Reading mutations in a minibinder against molybdopterin-guanine dinucleotide biosynthesis protein B

The target is molybdopterin-guanine dinucleotide biosynthesis protein B from Bacillaceae.

Target sequence: MALGRAMKLLQIVGFSNSGKTTLIEKALQYMVEKGLSVATIKHHGHGKKLLALDTGKDSHRYREAGAVGSAVAASETLQLQVQKKEPWSAEEILSIYEKLDLDGVLIEGFKQEPFPKIAMIRHTEDLTMFEGMENLQAVIYWEAIDGLEKKGISFFHIKEEQAYLEWMYQQLEAKHE

Starting binder sequence: MKERPFGEPEIEADDDGTLLISVPFSENGSSKMSPDQKEILKEVKEVLKKFVNGDLEIKVKLV

The predicted pose of the binder on its target:
């Protein structure tokens, strides 16, 4: 464990259906292809509950044994489900990730946290909800926004995928020299 | 590129105190974890014990 190296964090914020989950999936793939070890956090708010883990599936046992006739086995997922009385804080969750030697973490939710953020907006009127957030560093917008400019904030149209994925990568990049 | 025993982890949390940790393994075809994977799991379990008052549930699931 490189204890003297901090994990880099980037929050993704936006209203429901702004494209956050898709962005995170694409950014994760992009970052991994460029050599970063990255993990995700997703907070389910507003009464949404996580589903109970499924156990004992026969297809799971077949793949573990490699019996389904393939030397190229499917990946396995280790899942742990835990419960406590109080909601989990971002700090508590990040302490778990410190054990995994990660370069960075992409965070969906925990909107009150002051971590560096990129916002996704579908409509130009939504910008005012996000431009005052602490540590907002970039905006991805769906609708064309003429003349939009604010010092210290990068703006990307949703179609400029390479540009904003590279920007996100640079936020999480670890320097080893 | 870093070499690691697992793929990209995901942690999900809700407001009712439920946490779901998913760690995909990139080493395919085995239900047996490597020594490195077992050690990482042990460390994660020790951290989790600080926050929970109950049994940890571990399930192995194909991605």
């Amino acid at each position: 464990m490189a204890l003297g190296r901090a994990m880099k964090l980037l929050q993704i914020v936006g209203f429901s259906n702004s494209g956050k989950t898709t962005l995170i999936e694409k950014a994760l793939q992009y970052m991994v292809e460029k050599g970063l070890s990255v993990a995700t956090i997703k907070h389910h708010g507003h009464g949404k509950k996580l589903l109970a883990l499924d156990t004992g599936k026969d297809s799971h046992r077949y793949r573990e044994a490699g019996a389904v006739g393939s030397a190229v086995a499917a990946s396995e997922t280790l899942q742990l489900q835990v419960q406590k009385k109080e909601p989990w804080s971002a700090e508590e969750i990040l302490s778990i990730y410190e054990k995994l030697d990660l370069d960075g973490v992409l965070i969906e939710g925990f909107k009150q946290e002051p971590f560096p953020k990129i916002a996704m907006i579908r409509h130009t009127e939504d910008l005012t909800m996000f431009e005052g957030m602490e540590n907002l560093q970039a905006v991805i917008y769906w609708e064309a926004i003429d003349g939009l400019e604010k010092k210290g904030i990068s703006f990307f149209h949703i179609k400029e995928e390479q540009a904003y994925l590279e920007w996100m990568y640079q936020q999480l990049e670890a320097k080893h020299e | 590129m870093k070499e690691r025993p697992f793929g990209e982890p995901e942690i999900e949390a809700d407001d009712d105190g439920t946490l779901l940790i998913s760690v995909p393994f990139s080493e395919n075809g085995s239900s047996k974890m490597s020594p490195d994977q077992k050690e990482i799991l042990k460390e994660v379990k020790e951290v989790l014990k600080k926050f929970v008052n109950g049994d940890l549930e571990i399930k192995v699931k194909l991605v």

All structures and outcomes here come from computer predictions, not from measurements.

Q: How does D14Y, in the binder's first strand, compare with the starting design?

A: It ranks about the same, so the starting design remains the incumbent. D14 rests against target L50 and hydrogen-bonds to its backbone. The larger tyrosine hydrogen-bonds to target H44 instead and lies against H44, K48, K49 and L50. Elsewhere, binder E8, E12 and T18 lose touch with target L28, L50 and Q81, respectively. The gains and losses may simply cancel.

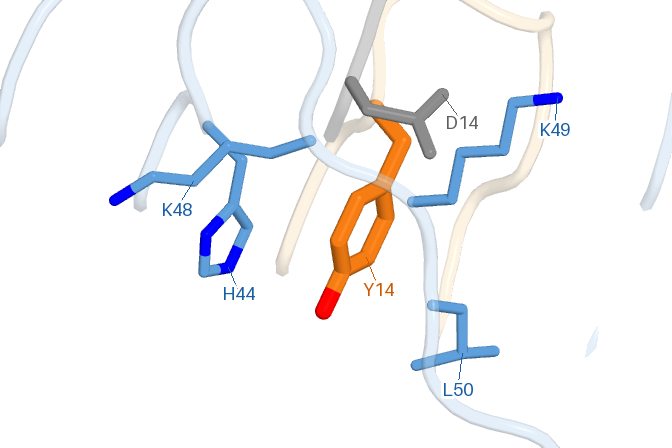
D14Y is shown with target H44, K48, K49 and L50, with the old side chain in gray, the new one in orange and target residues in blue. Dashes in these pictures mark polar contacts in a single prediction; a bond that most other predictions lack is treated as absent in the text.

Q: What does L41N, in the binder's helix, do to the ranking?

A: The design ranks lower and is set aside. L41 sits against target L80, a match of two hydrophobic side chains, whereas the polar asparagine finds no lasting partner. The binder settles differently, gaining contacts through L20, I21 and V44, while its K2, R4 and F6 part from target D103, S37 and L100. The leucine probably helps hold the helix against a nonpolar patch.

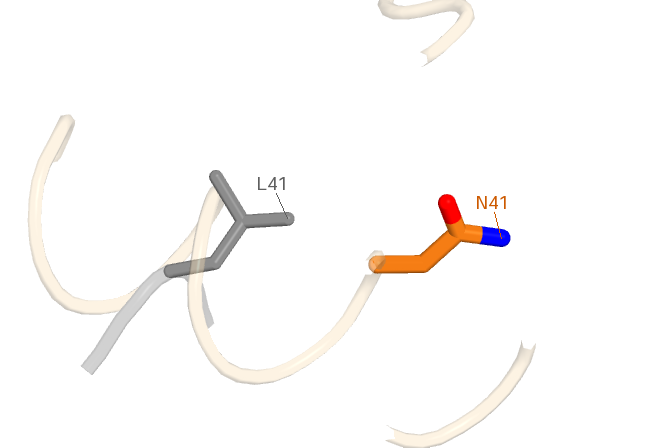
L41N is shown with the old binder overlaid on the new pose and no target residue near enough to draw.

Q: How does G29A, in a binder loop, fare?

A: The ranking is essentially unchanged, and the incumbent stays. G29 has no consistent contact with the target, while the added methyl group of alanine reaches target S75. The binder repositions, and its K59 and K61 form backbone hydrogen bonds with target A71 and A73, but its K2 loses a salt bridge to target D103. New contacts do not guarantee a higher rank when others go.

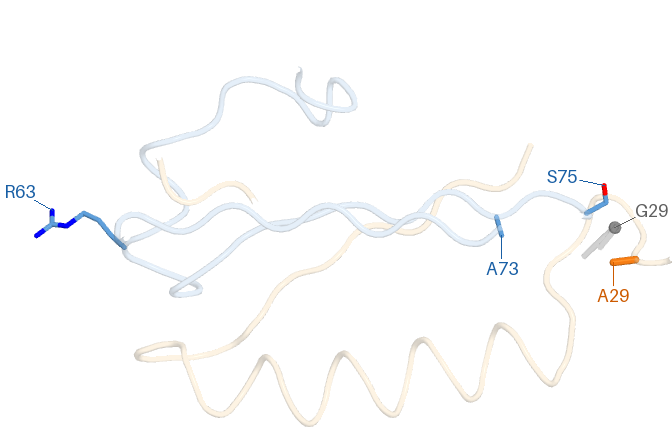
G29A is shown near target R63, A73 and S75.

Q: Where does L41R, another substitution at the same helix position, place the design?

A: It ranks lower than the incumbent, and L41 is retained. Like asparagine, arginine fails to keep the leucine's contact with target L80. The binder moves, bringing its I21 and L48 against L80, but its R4, F6 and E8 lose target S37, L100 and L28. With both a neutral polar and a charged replacement falling short, the likely requirement here is a hydrophobic side chain.

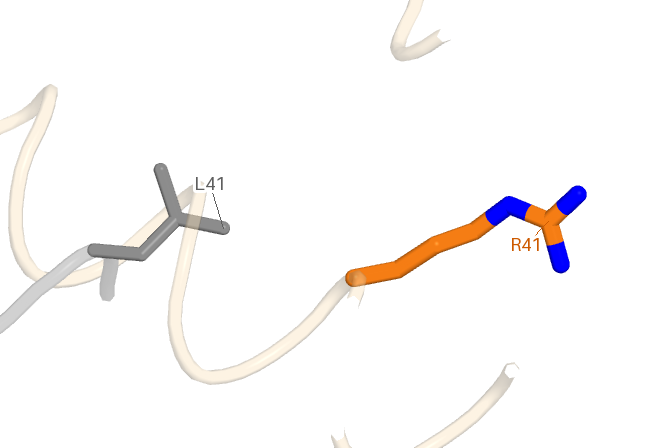
L41R is shown with the old binder superimposed on the new pose and no target residue within drawing range.

Q: What is the result of T18R, in the binder's second strand?

A: This design ranks higher and becomes the incumbent. T18 touches target L50 and Q81 and hydrogen-bonds to Q83. Arginine keeps the L50 contact and the bond to Q83, gives up Q81, and brings its positive charge near target K49, which would ordinarily be unfavorable. Its long aliphatic stem may suit L50, but the contacts do not explain the gain.

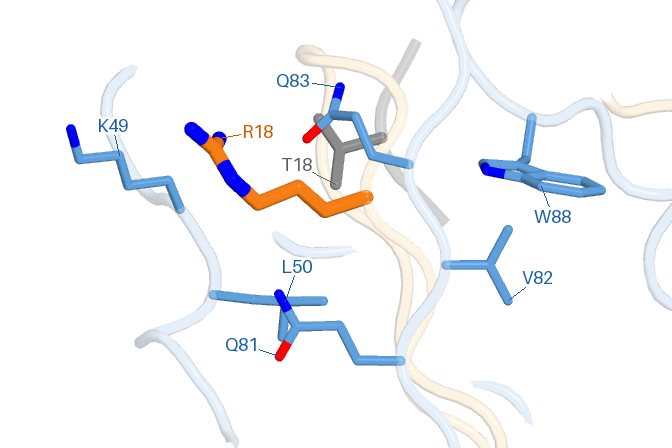
T18R is shown among target K49, L50, Q81, V82, Q83 and W88.

Q: With R18 in place, how does F6L, in the binder's N-terminal loop, compare?

A: The mutant ranks lower, so F6 stays. Both phenylalanine and leucine lean on target L100. Binder F25 and V60 pick up contacts, but binder E10 loses its backbone hydrogen bond to target Y97, and binder L20 leaves target L53. A broad aromatic ring may cover L100 and steady the nearby stretch of binder better than leucine can.

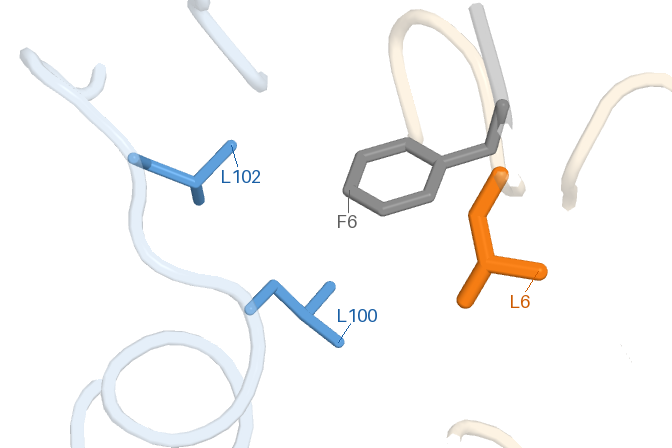
F6L is shown beside target L100 and L102.

Q: What comes of V60L, in the binder's third strand?

A: It ranks level with the incumbent and is not adopted. Valine and leucine each contact target A73, so the extra carbon finds no new partner. Binder M33 also reaches A73, while binder K59 comes near the similarly charged target R61 and binder E10 loses its bond to target Y97. Either hydrophobic residue seems acceptable here.

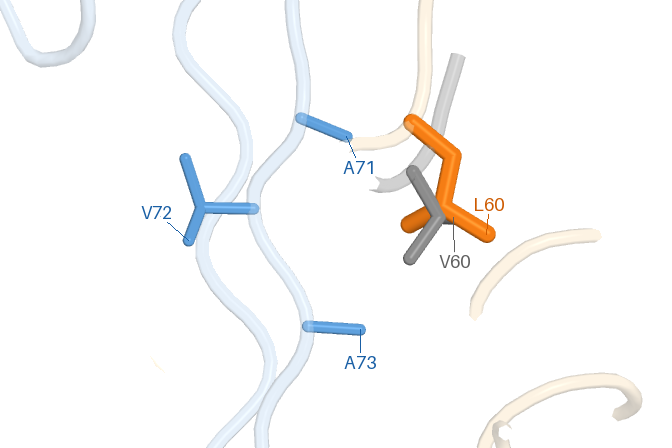
V60L is shown alongside target A71, V72 and A73.

Q: How do S22K in the second strand and I58L in the third fare together?

A: The pair ranks higher, and both mutations enter the incumbent. S22 hydrogen-bonds to target Q79, whereas lysine lies against that residue without the bond. I58 contacts target A71 and L80, whereas leucine stretches along target G69, S70 and A71. Its different branching may fit better over these small residues.

Binder L20 also trades target L53 for Q79, binder F25 gains target T77, binder L48 loses target V82, and binder E27 approaches the like charge of target E76. Since neither mutation is tried alone, the credit cannot be assigned to either one.

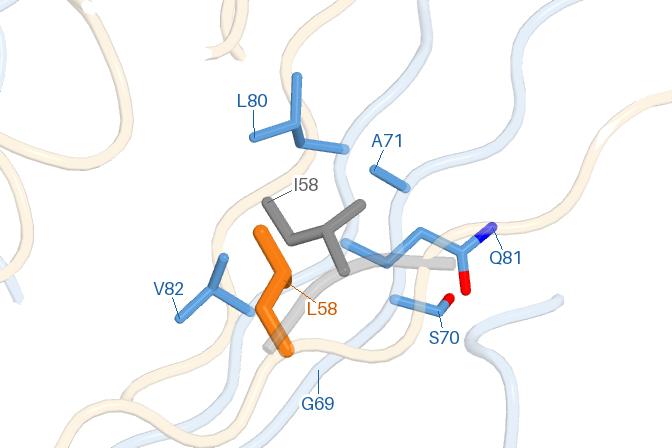
I58L is shown with target G69, S70, A71, L80, Q81 and V82.

Q: What happens with L56K, at the start of the binder's third strand?

A: It ranks lower and is dropped. L56 makes a nonpolar contact with target A67, and lysine makes no stable contact in its place. Binder P9, L20 and L48 find other partners, but binder L20 loses target Q79, and binder F25 and Q37 both lose target T77. An alanine offers a charged group nothing to pair with, which may be why leucine suits this spot better.

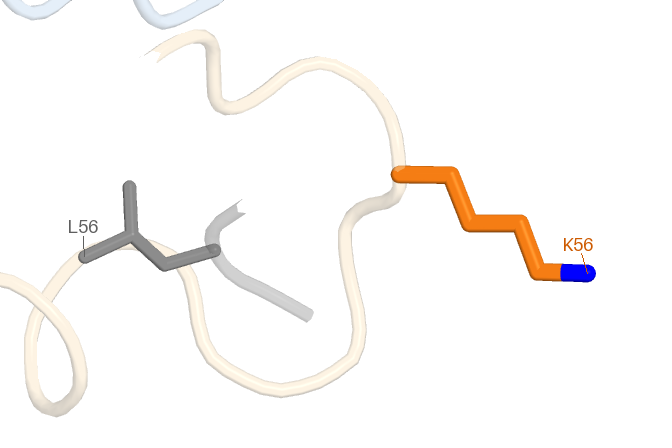
L56K is shown with the old binder overlaid on the new pose and no target residue close enough to appear.

Q: How does L58T, further along that strand, compare with the incumbent?

A: Threonine ranks lower, and L58 is kept. The leucine's contacts with target G69, S70 and A71 disappear, with none replacing them at this position. Despite some new contacts through binder L20, L41 and L48, binder Q37 loses its hydrogen bond to the backbone of target T77, and binder I40 leaves target L78. Threonine favors strands, but it is probably too short and polar to fill this space.

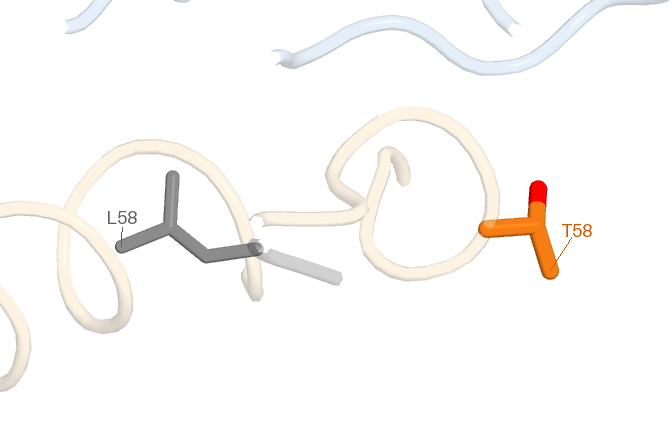
L58T is shown with the old binder superimposed on the new pose and no target residue near enough to include.

Q: What is the effect of P9Y, just before the binder's first strand?

A: The design ranks far lower, so the proline remains. P9 nestles among target A39, Y97 and L100, and its backbone hydrogen-bonds with target T40 and Y97. Tyrosine keeps the T40 pairing and still touches Y97 and L100, but loses A39 and the bond to Y97. Binder E8, L20 and I40 also lose contacts. Proline's compact ring and restricted backbone probably fit this spot in a way that a bulky aromatic residue cannot.

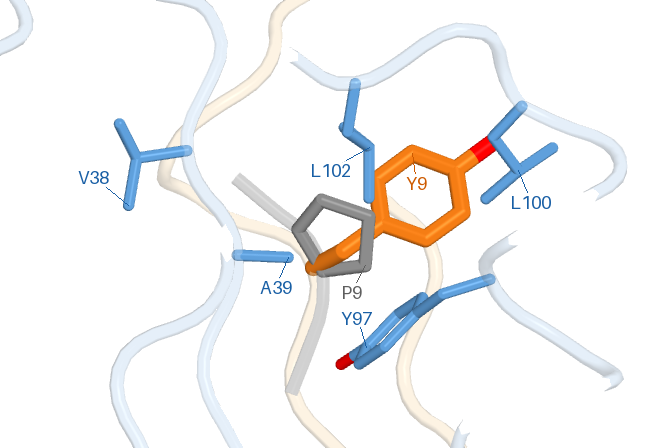
P9Y is shown among target V38, A39, Y97, L100 and L102.

Q: Returning to position 58, where does L58E rank?

A: It ranks lower than the incumbent and is not kept. Glutamate leaves the leucine's partners, target G69, S70 and A71, and lies against target L78 and L80 as the binder takes up a different position. Binder M33 switches from target A73 to L78. Placing a carboxylate beside leucines is likely to be costly, and together with L58T this suggests that position 58 needs nonpolar bulk.

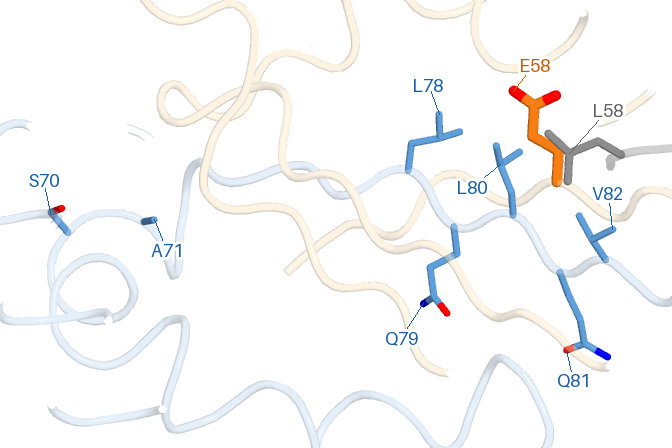
L58E is shown with target S70, A71, L78, Q79, L80, Q81 and V82.

Q: How does L62V, near the binder's C terminus, turn out?

A: It ranks higher and takes over as the incumbent. Both leucine and valine only graze target A73, so the contacts offer no explanation. One possibility is that valine, a beta-branched residue that favors strands, steadies the end of the binder's third strand.

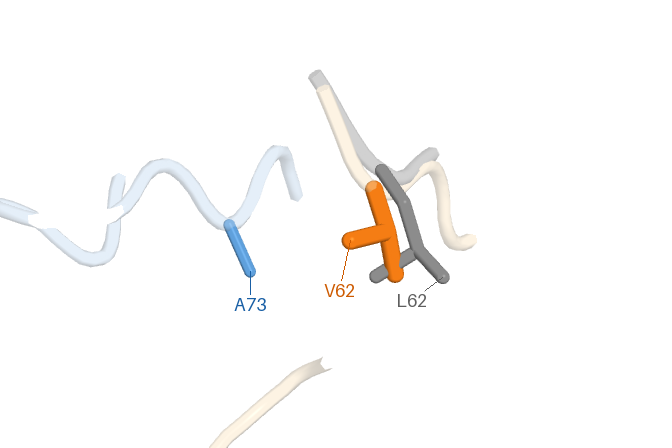
L62V is shown next to target A73.

Q: With V62 carried forward, what does F6Y do in the N-terminal loop?

A: The two designs rank about equally, and F6 stays. Tyrosine rests on target L100 just as phenylalanine does, although binder R4 loses its salt bridge to target D101. Set beside F6L, this suggests that the aromatic ring matters and that an added hydroxyl brings no advantage.

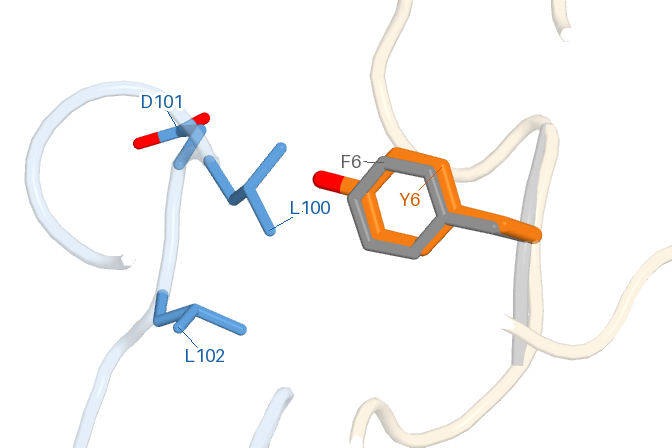
F6Y is shown with target L100, D101 and L102.

Q: How does D55P, in the loop leading into the binder's third strand, compare?

A: This mutation ranks lower and is discarded. D55 makes backbone hydrogen bonds with target G66 and A67, while proline merely touches target A65. Proline has no amide hydrogen to donate and restricts the backbone, which probably disrupts the pairing. Binder I21, L48 and F51 gain contacts, but binder R4, L20 and Q37 lose theirs with target D101, Q79 and T77. A residue that suits position 9 need not suit another loop.

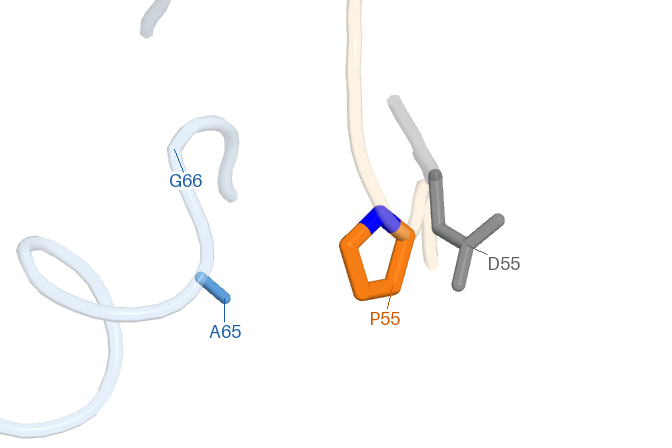
D55P is shown beside target A65 and G66.

Q: What follows from N53D, in the same loop?

A: The design ranks neither higher nor lower to any clear degree, so N53 is retained. Asparagine and aspartate are similar in size, and each just brushes target G66. This peripheral position appears to tolerate the added negative charge.

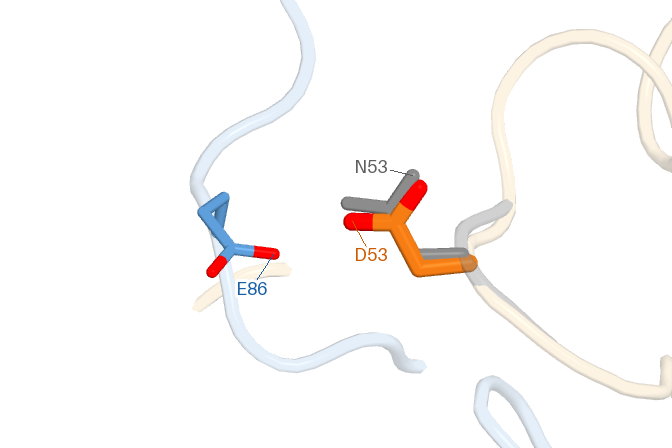
N53D is shown with target E86.

Q: How does Q37I, in the binder's helix, fare?

A: It ranks far lower, leaving the incumbent unchanged. The Q37 side chain hydrogen-bonds to the backbone of target A74 and T77. Isoleucine cannot make such bonds and only skims target L78. Binder F25, L41 and F51 gain contacts, but binder I40, V52 and V63 lose target L78, G66 and V72. Glutamine probably ties the helix to this turn in the target by satisfying backbone groups that a hydrophobic residue leaves unpaired.

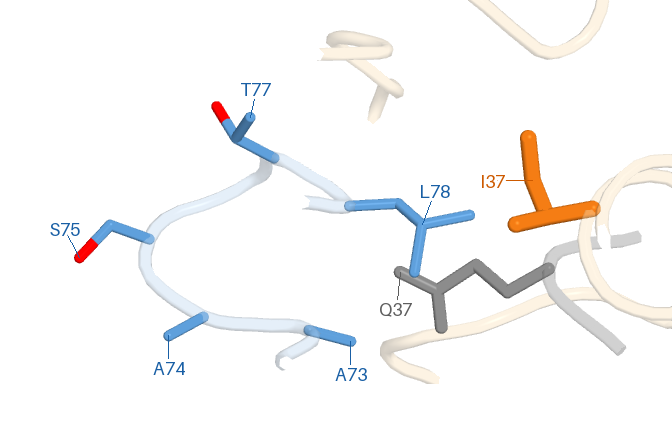
Q37I is shown near target A73, A74, S75, T77 and L78.

The best design overall carries T18R, S22K, I58L and L62V. It ranks far higher than the starting design, and its interface is predicted with confidence.

Final binder sequence: MKERPFGEPEIEADDDGRLLIKVPFSENGSSKMSPDQKEILKEVKEVLKKFVNGDLELKVKVV

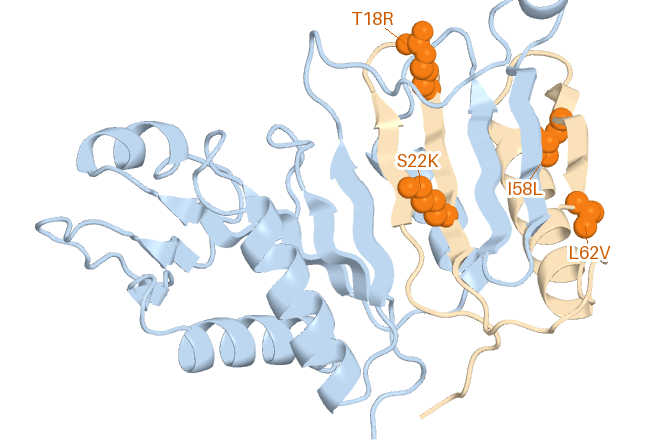
The final complex is shown with the target in pale blue, the binder in pale orange and the side chains that differ from the start as orange spheres.

The predictions favor a binder that pairs its backbone with the target's strands. Binder P9, I11 and A13 follow target T40 to H44, binder G17 to F25 run along target K84 to E76, and binder D55 to V63 track target G66 to A73. Between these pairings, binder I11, L19, V44 and L48 meet a hydrophobic surface formed by target W88, I93, I96 and Y97, though these binder positions are not varied in the trials.

Among the tested positions, the predictions favor an aromatic ring at 6 against target L100, proline at 9 beside target A39 and Y97, and glutamine at 37 to bond with the backbone of target A74 and T77. They favor leucines at 41, 56 and 58, facing target L80, A67 and G69 to A71, respectively. R18 and V62 are preferred for reasons the contacts leave open, and K22 is supported only in combination with L58. Positions 14, 29, 53 and 60 tolerate the substitutions tried. The changes predicted to hurt are polar or charged residues in place of those leucines, leucine at 6, a bulky ring at 9, a hydrophobic replacement for Q37, and proline at 55, where the backbone needs to pair with the target.